Side-chain replacements in a minibinder against PsbP domain-containing protein 7

The target was the chloroplastic PsbP domain-containing protein 7 of Arabidopsis thaliana. Its site combined a sheet bearing both polar and hydrophobic side chains, a largely hydrophobic helical region, and surrounding loops.

Target sequence: AEEFSPLVEKFNRRLLLGVGSSSVLAIGANFGGTTSFILGLSPGIGRNLKLDVIYPIGGYSRCIDTVEGFEFIYPATWVGDQTLLYRAAEKSERENSLDLPPARNSRRKNVNEPVVAFGPPGSTGELNVSVIVSPVSPSFSIEAFGGPKEVGEAIVRTVTGSGQRADLKGTLLESSIRQDSERNLKYYELEFKVESPLFRRHNVAVCCAHSGRLYTLNAQAPESAWSEVKSEIYTTAKSFNIIS

Starting binder, 69 residues: MKTQKEEVAELFQANMDKLEEIERTGKGSFESQKQALINLIGAQFIYQSGFKVDMEELRDDFMKVINEN

In silico complex, binder last:
């Protein structure tokens, strides 16, 4: 029961509880921007020890957005983009001014802005995670347009264009569907690279359509950092869930 | 002078409008609907990623869907 519920509620820290054997590794450990140590609370050891450095769970914070209906975890050392939080408040204030004509929610002026974004402090903006939520028809289904490989290839082609003059190359590395049978949801999970002479970006993305909303999460890193951050990127992307 | 993000947002809106038009009128192919939606997702990834693309090429590609049938 080291699920997100106890960590979200009780400690406000990404503490992994349940293993007091952390007594050795939780002390004197590296606490900079990344923790390599597990704070486990076994009943006997963790009860009296405030070890708030956790490697697998304690290294992550949780983003929960009850308005848009999603959650995910991200590295605890990452910070949220305050400009996006301000824009979300402004967007919410202007909501419903055009509610009668749109069958599909036509607040298009704001649909391109990420709802949230997180990344390491001081990063160049190539290492981050963000979520966009766009209105779509309530009957919309991504799977109606093809399987994960077909859809993923089409998305990559669109991102890179025809390629003749742009020098962009897109490569779909993996595609799959993660199924939540309890909620009858299918998540398209895509991993792809975009390369040019100026940059190489590794992307792990999740797309899901639910209740008239199209959710897209993109967790990205420069390829030069990929080997060091890939486990965090995968963990972040795989943690994305709709909460309805 | 428009930034890449502003132009991408305009192209997103144009393809969203096309998709809404097809739904409202019933006039449009399945392929046009599919491509418009793919363009929406692609625009969002370009917006999220922050990498530079060839805006002239992107504009031409996105407008093809709007100008079909």
């Amino acid at each position: 029961a080291e699920e997100f519920s106890p960590l979200v509620e009780k400690f406000n820290r990404r503490l992994l509880l349940g293993v007091g054997s952390s007594s050795v590794l939780a002390i004197g450990a590296n606490f900079g921007g990344t923790t390599s140590f597990i704070l486990g609370l076994s009943p006997g050891i963790g009860r009296n020890l405030k070890l708030d450095v956790i490697y697998p769970i304690g290294g992550y914070s949780r983003c929960i957005d009850t308005v848009e209906g999603f959650e995910f975890i991200y590295p605890a050392t990452w910070v949220g983009d305050q400009t996006l939080l301000y824009r979300a408040a402004e967007k919410s204030e202007r909501e419903n001014s055009l509610d009668l004509p749109p069958a599909r929610n036509s607040r298009r002026k704001n649909v391109n802005e990420p709802v949230v974004a997180f990344g390491p402090p001081g990063s160049t903006g190539e290492l981050n995670v963000s979520v966009i939520v766009s209105p779509v028809s309530p009957s919309f289904s991504i799977e109606a347009f093809g399987g994960p490989k077909e859809v993923g290839e089409a998305i990559v082609r669109t991102v890179t264009g025809s390629g003749q003059r742009a020098d962009l190359k897109g490569t779909l590395l993996e595609s799959s569907i993660r199924q939540d049978s309890e909620r009858n949801l299918k998540y398209y999970e895509l991993e792809f690279k975009v390369e040019s002479p100026l940059f190489r970006r590794h992307n792990v993305a999740v797309c899901c359509a639910h209740s008239g909303r199209l959710y897209t999460l993109n967790a990205q890193a420069p390829e030069s950092a990929w080997s060091e951050v890939k486990s965090e990127i995968y963990t972040t992307a795989k943690s994305f869930n709709i909460i309805s | 002078m428009k930034t890449q993000k502003e132009e991408v947002a305009e192209l997103f809106q144009a393809n969203m409008d096309k998709l809404e038009e097809i739904e409202r009128t019933g006039k449009g192919s399945f392929e046009s609907q599919k491509q418009a939606l793919i363009n929406l997702i692609g625009a969002q990834f370009i917006y999220q990623s922050g990498f530079k693309v060839d805006m002239e090429e992107l504009r031409d590609d996105f407008m093809k869907v709007i100008n079909e049938n």

The binder met the site mainly through its second helix. Each candidate was made from the current lead, initially the starting binder, and compared with it. All structures and binding effects described here were computed, and none was measured.

1. The first candidate was p.Phe12Tyr + p.Lys34Tyr + p.Asp54Tyr. Phe12 had rested against target Val111, Asn112 and Ser134, Lys34 had bonded to Glu150 and the Phe145 backbone, and Asp54 had grazed Arg165. The candidate came out far behind in the prediction. It could not be placed reliably, so no contacts explained the result.

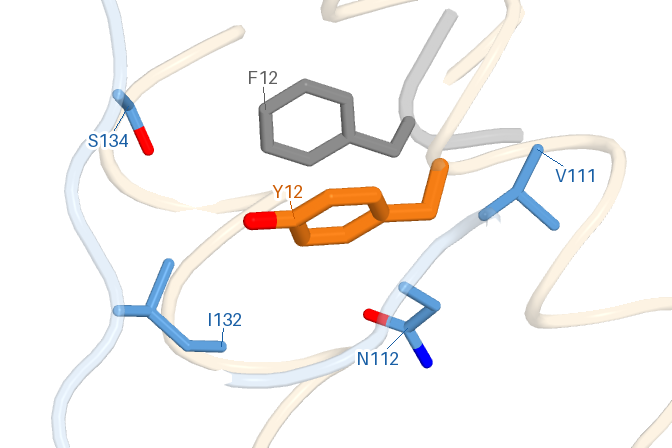
The p.Phe12Tyr replacement, old side chain gray and new orange, beside target Val111, Asn112 and Ser134 in blue. The close-ups each come from a single predicted structure, whose polar contacts are dashed; the text goes by what most predictions agree on, which may be fewer bonds.

2. In p.Phe12Thr + p.Phe51Gln + p.Val53Gly, Phe12 changed along with two loop residues. Phe51 had lain among target Val159, Val194, Phe199 and Arg201, and Val53 against Leu168. Predicted binding was much weaker. Thr12 hydrogen-bonded to target Asn112 and Gln51 to the Val159 backbone, but Gln51 retained only the Phe199 packing and Gly53 lost Leu168. Reduced hydrophobic cover probably contributed.

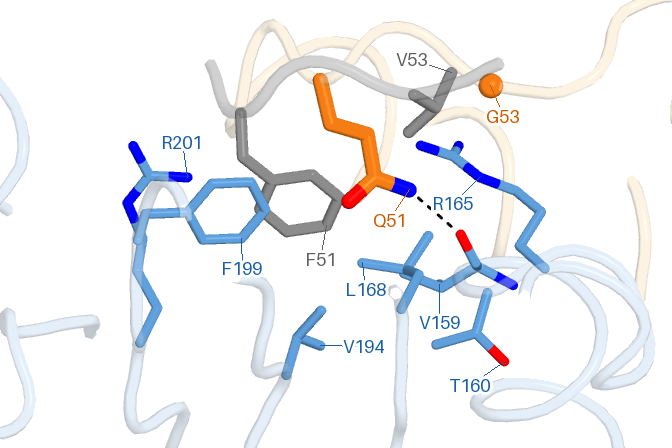
The p.Phe51Gln + p.Val53Gly replacements near target Val159, Leu168, Val194 and Phe199.

3. Next came p.Glu23Asp + p.Leu37Ile + p.Phe45Leu. Glu23 had scarcely reached target Ser137, Leu37 had met Phe140 and Phe145, and Phe45 had touched Ile155, Ala205, Cys207 and Asn218. The modelled interface improved slightly, and this became the current lead. Asp23 hydrogen-bonded to target Ser137 and Ser139, Ile37 kept both phenylalanines, and Leu45 met Val159, Phe192, Thr216 and Asn218. The added bonds may have helped, although no replacement was tested alone.

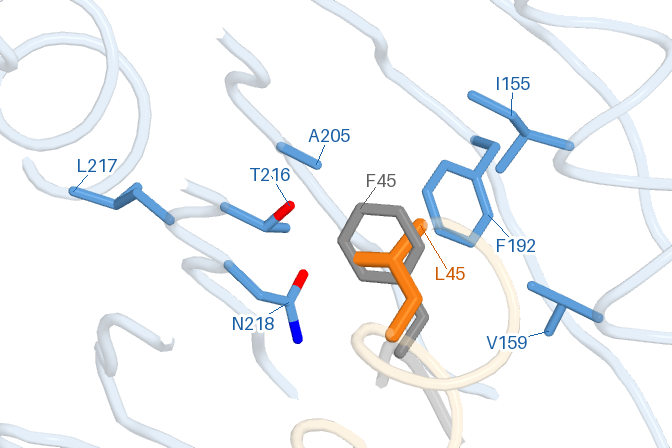
The p.Phe45Leu replacement among target Ile155, Val159, Phe192 and Asn218.

4. The candidate p.Gln33Leu + p.Gln48Arg + p.Glu57Asn altered three polar residues. Gln33 had touched target Phe145, Gln48 had hydrogen-bonded to Ser130 and the Thr216 backbone, and Glu57 to Ser162. By the model, it was far less likely to bind. No dependable placement emerged, so poor accommodation of a long, charged arginine against the sheet remained a conjecture.

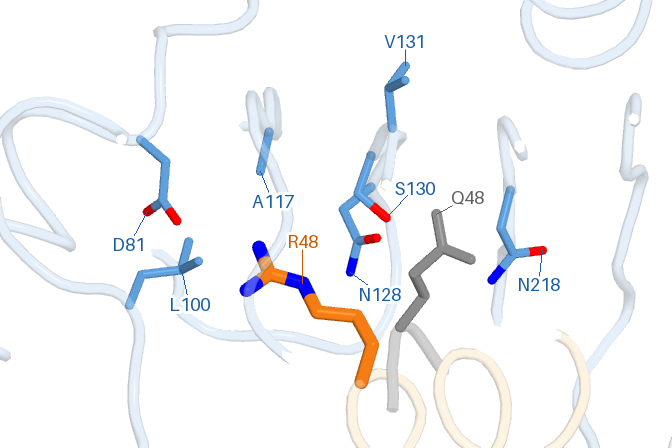
The p.Gln48Arg replacement with target Asn128, Ser130 and Asn218.

5. Before p.Phe12Gln + p.Gln44Asn, Phe12 had contacted target Val111, Asn112 and Ser134, while Gln44 had hydrogen-bonded to Ser134, Thr216 and the Leu214 backbone. The candidate was predicted to bind more tightly and became the current lead. Gln12 bonded to the target Asn112 backbone, and the shorter Asn44 preserved the Ser134 and Thr216 bonds. Either amide may have suited this polar patch better than its predecessor.

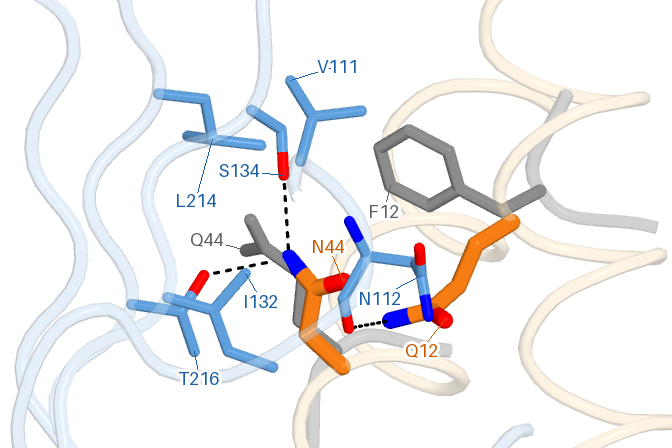
The p.Phe12Gln + p.Gln44Asn replacements beside target Asn112, Ser134 and Thr216.

6. The set p.Ala9Thr + p.Ile41Met + p.Glu57Gln followed. Ala9 had adjoined target Asn112, Ile41 had sat among Ile155, Cys207 and Leu214, and Glu57 had bonded to Ser162. The modelled interface deteriorated. Met41 additionally reached target Ile142, but the binder shifted, Gln57 left Ser162, and Asp23 lost its Ser137 bond. The longer methionine or the lost loop attachment may have caused the shift.

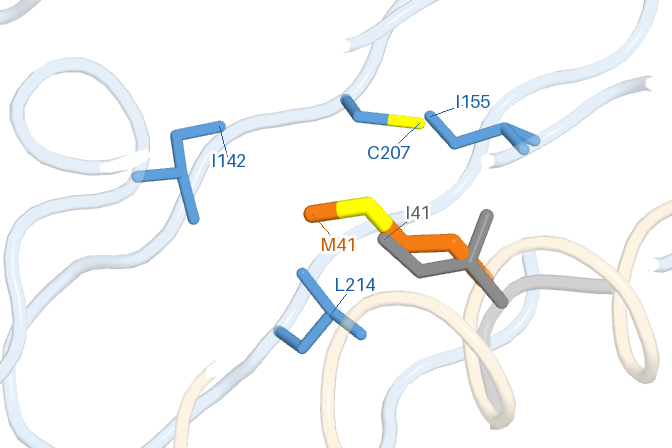
The p.Ile41Met replacement among target Ile142, Ile155, Cys207 and Leu214.

7. The pair p.Asn44Leu + p.Glu57Ala changed the hydrogen-bond partner of target Ser134 and Thr216, and that of Ser162. It fell far behind in the prediction. Leu44 lay against target Asn112, Ile132 and Thr216, and Ala57 against Gly161, but those bonds were gone. Leucine resembles asparagine in size yet cannot pair with hydroxyl groups, a likely part of the cost.

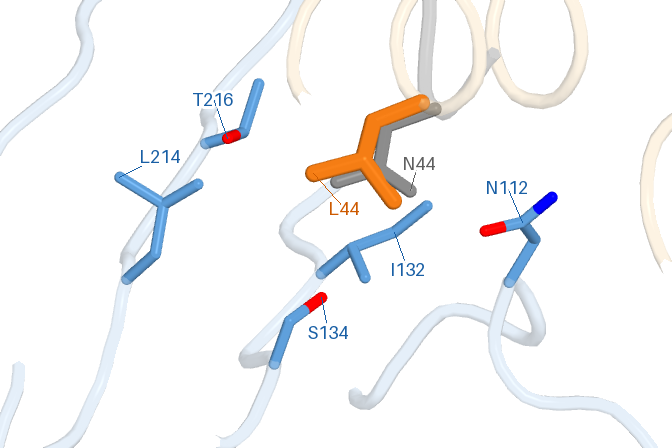
The p.Asn44Leu replacement beside target Ile132, Ser134 and Thr216.

8. In p.Gln33Phe + p.Gln48Phe, two amides became aromatic. Gln33 had only brushed target Phe145, whereas Gln48 had hydrogen-bonded to Ser130, Thr216 and, through its backbone, Gln220. Much weaker binding was predicted. Phe33 met target Phe140 and Phe145, and Phe48 covered Pro114, Ser130, Ile132 and Asn218. The added packing apparently did not make up for the lost bonds.

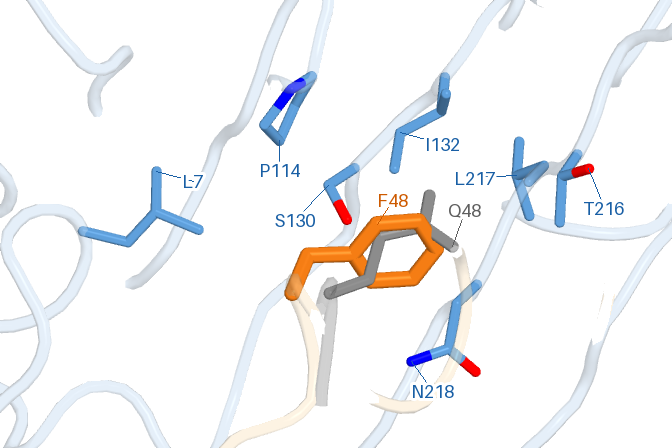
The p.Gln48Phe replacement near target Pro114, Ser130, Ile132 and Asn218.

9. The candidate p.Gln12Tyr + p.Lys34Met + p.Glu57Thr replaced residues that had bonded to the target backbone at Asn112, Phe145 and Ser162, respectively. The modelled interface deteriorated sharply. Tyr12 bonded to target Ser134 and Met34 touched Phe140, Ala144 and Phe145, but the binder shifted and the backbone bonds disappeared. Together, those bonds may have held it in register.

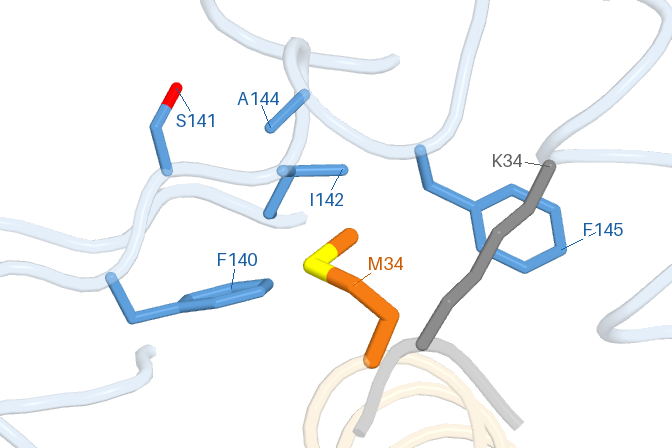
The p.Lys34Met replacement beside target Phe140, Ala144 and Phe145.

10. Before p.Ala9Gln + p.Gly42Ala + p.Asn44Gln, Ala9 had touched target Asn112, Gly42 had skirted Thr158 and Val159, and Asn44 had bridged Ser134 and Thr216. The model rated this candidate less likely to bind. Gln9 made a backbone bond to target Asn112 and Ala42 reached Thr158, while Gln44 held Thr216 but lost Ser134. As in candidate 5, the shorter amide appeared preferable at position 44.

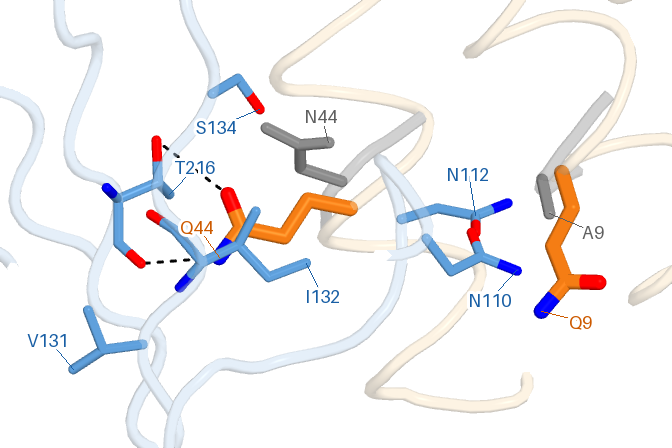
The p.Ala9Gln + p.Asn44Gln replacements with target Asn112, Ser134 and Thr216.

11. In p.Gly42Ala + p.Glu57Arg + p.Phe62Met, the same glycine changed alongside Glu57, which had bonded to target Ser162, and Phe62, which had leaned on Thr158. The candidate came out ahead in the prediction and became the current lead. Arg57 formed a salt bridge with target Asp167 and bonded to the Thr158 and Val159 backbones. Ala42 touched Thr158 as Met62 largely withdrew. Arginine's reach and charge plausibly helped, although its share was not isolated.

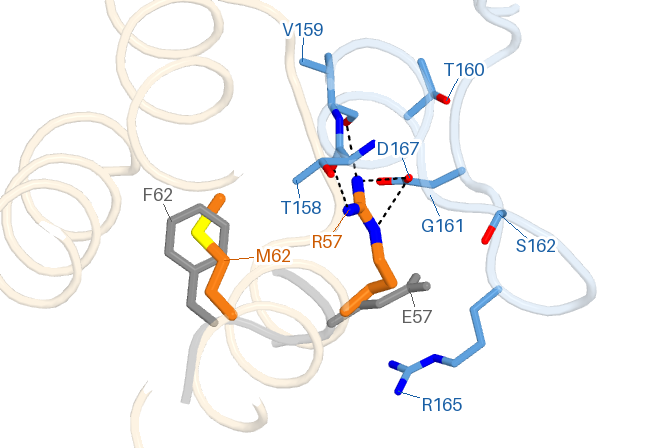
The p.Glu57Arg + p.Phe62Met replacements near target Thr158, Val159 and Asp167.

12. The pair p.Tyr47Val + p.Ser49Gln came next. Tyr47 had covered target Glu113, Pro114 and Ile132, and the Ser49 backbone had bonded to Arg201. The candidate was predicted to bind more weakly. Val47 retained only target Ile132, while Gln49 kept the backbone bond and added Asn203. Valine was probably too short to span the surface beneath the ring.

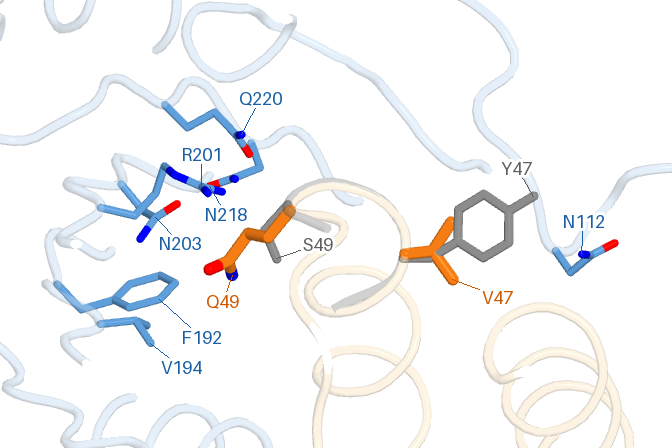
The p.Tyr47Val + p.Ser49Gln replacements with target Asn112, Arg201 and Asn203.

13. All of p.Ile41Leu + p.Asn44Val + p.Ser49Tyr lay in the second helix. Ile41 had contacted target Ile155 and Cys207, Asn44 had bonded to Ser134 and Thr216, and Ser49 to Arg201. Binding became far less likely, by the model. The binder's position was too uncertain to interpret, although valine could not have supplied asparagine's side-chain bonds.

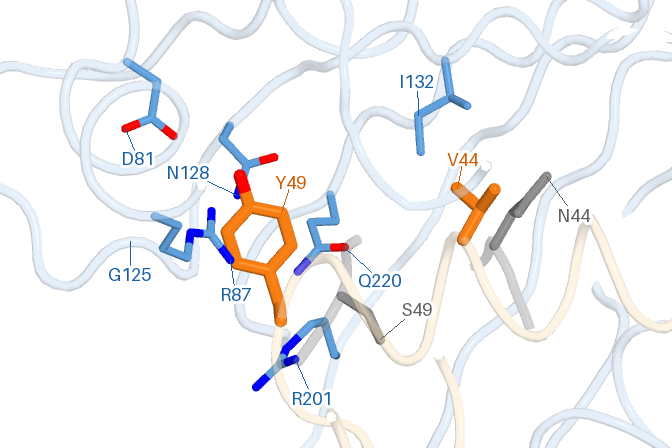
The p.Asn44Val + p.Ser49Tyr replacements with target Ile132, Arg201 and Gln220.

14. Before p.Met16Ile + p.Gln48Met + p.Arg57Glu, Met16 had touched target Val111, Ser134 and Pro135, Gln48 had bonded to Ser130 and Thr216, and Arg57 had paired with Asp167. Predicted binding was about unchanged, and the current lead stayed. Ile16 kept only target Pro135, Met48 lay along Ser130, Val131, Ile132, Thr216 and Asn218, and Glu57 bonded to the backbone from Ser162 to Gln164. Flexible packing and alternative loop bonds may have offset the losses.

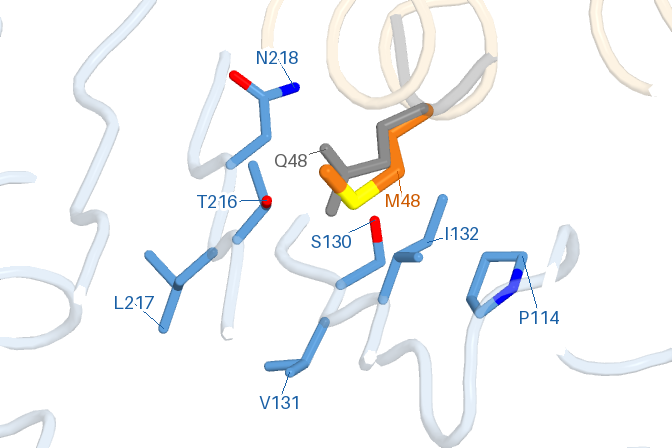
The p.Gln48Met replacement beside target Ser130, Val131 and Ile132.

15. In p.Met16Ile + p.Gln48Met + p.Lys52Pro, the same Met16 and Gln48 changed together with Lys52, which had made marginal contact with target Leu168 and Phe199. The candidate came out roughly level in the prediction and was not carried forward. Pro52 settled against both, Ile16 kept methionine's partners, and Met48 again lay along the sheet. Close packing seemed able to substitute for glutamine's side-chain bonds.

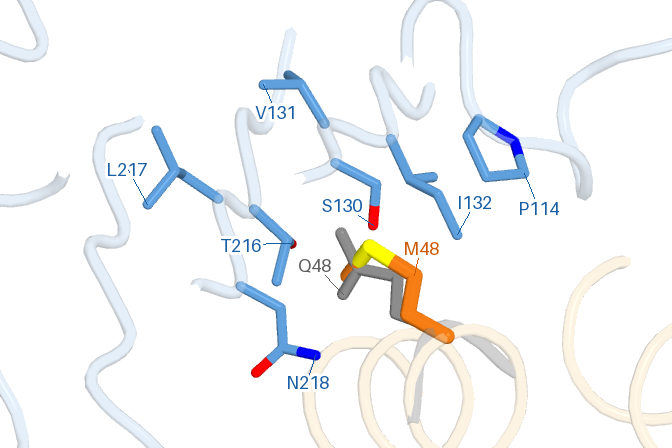
The p.Gln48Met replacement with target Ser130, Thr216 and Asn218.

Candidate 11 was the best overall, far ahead of the start in the prediction and with a confidently modelled interface. It carried p.Phe12Gln + p.Glu23Asp + p.Leu37Ile + p.Gly42Ala + p.Gln44Asn + p.Phe45Leu + p.Glu57Arg + p.Phe62Met.

Final sequence: MKTQKEEVAELQQANMDKLEEIDRTGKGSFESQKQAIINLIAANLIYQSGFKVDMERLRDDMMKVINEN

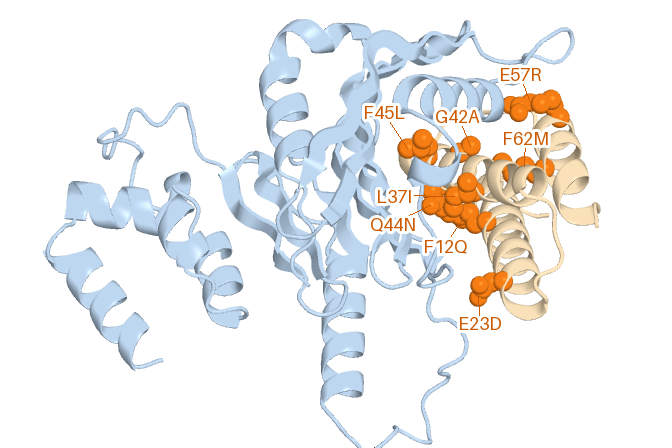
The final complex, with the target pale blue, the binder pale orange and side chains differing from the start as orange spheres.

Because replacements came in groups, preferences at single positions remained inferences. The predictions favored a hydrophobic face on the second helix: binder Ile37 against target Phe140 and Phe145, Ile38 and Ile41 against Ile155, and Leu45 against Phe192. They also favored aromatic rings at binder position 47, over target Pro114, and position 51, beside Val194 and Phe199.

Around this face, the favored polar residues were binder Asn44 between target Ser134 and Thr216, Gln12 at Asn112, Asp23 at Ser137, and Lys34 at Phe145 and Glu150. Position 48 suited a flexible, uncharged glutamine or methionine, and position 57 a long, charged arginine or glutamate able to bond to the target backbone. The predictions argued against nonpolar residues at 44, arginine or phenylalanine at 48, tyrosine at 12, uncharged residues at 57, larger residues at 49, and the tested departures from Lys34 and Ile41.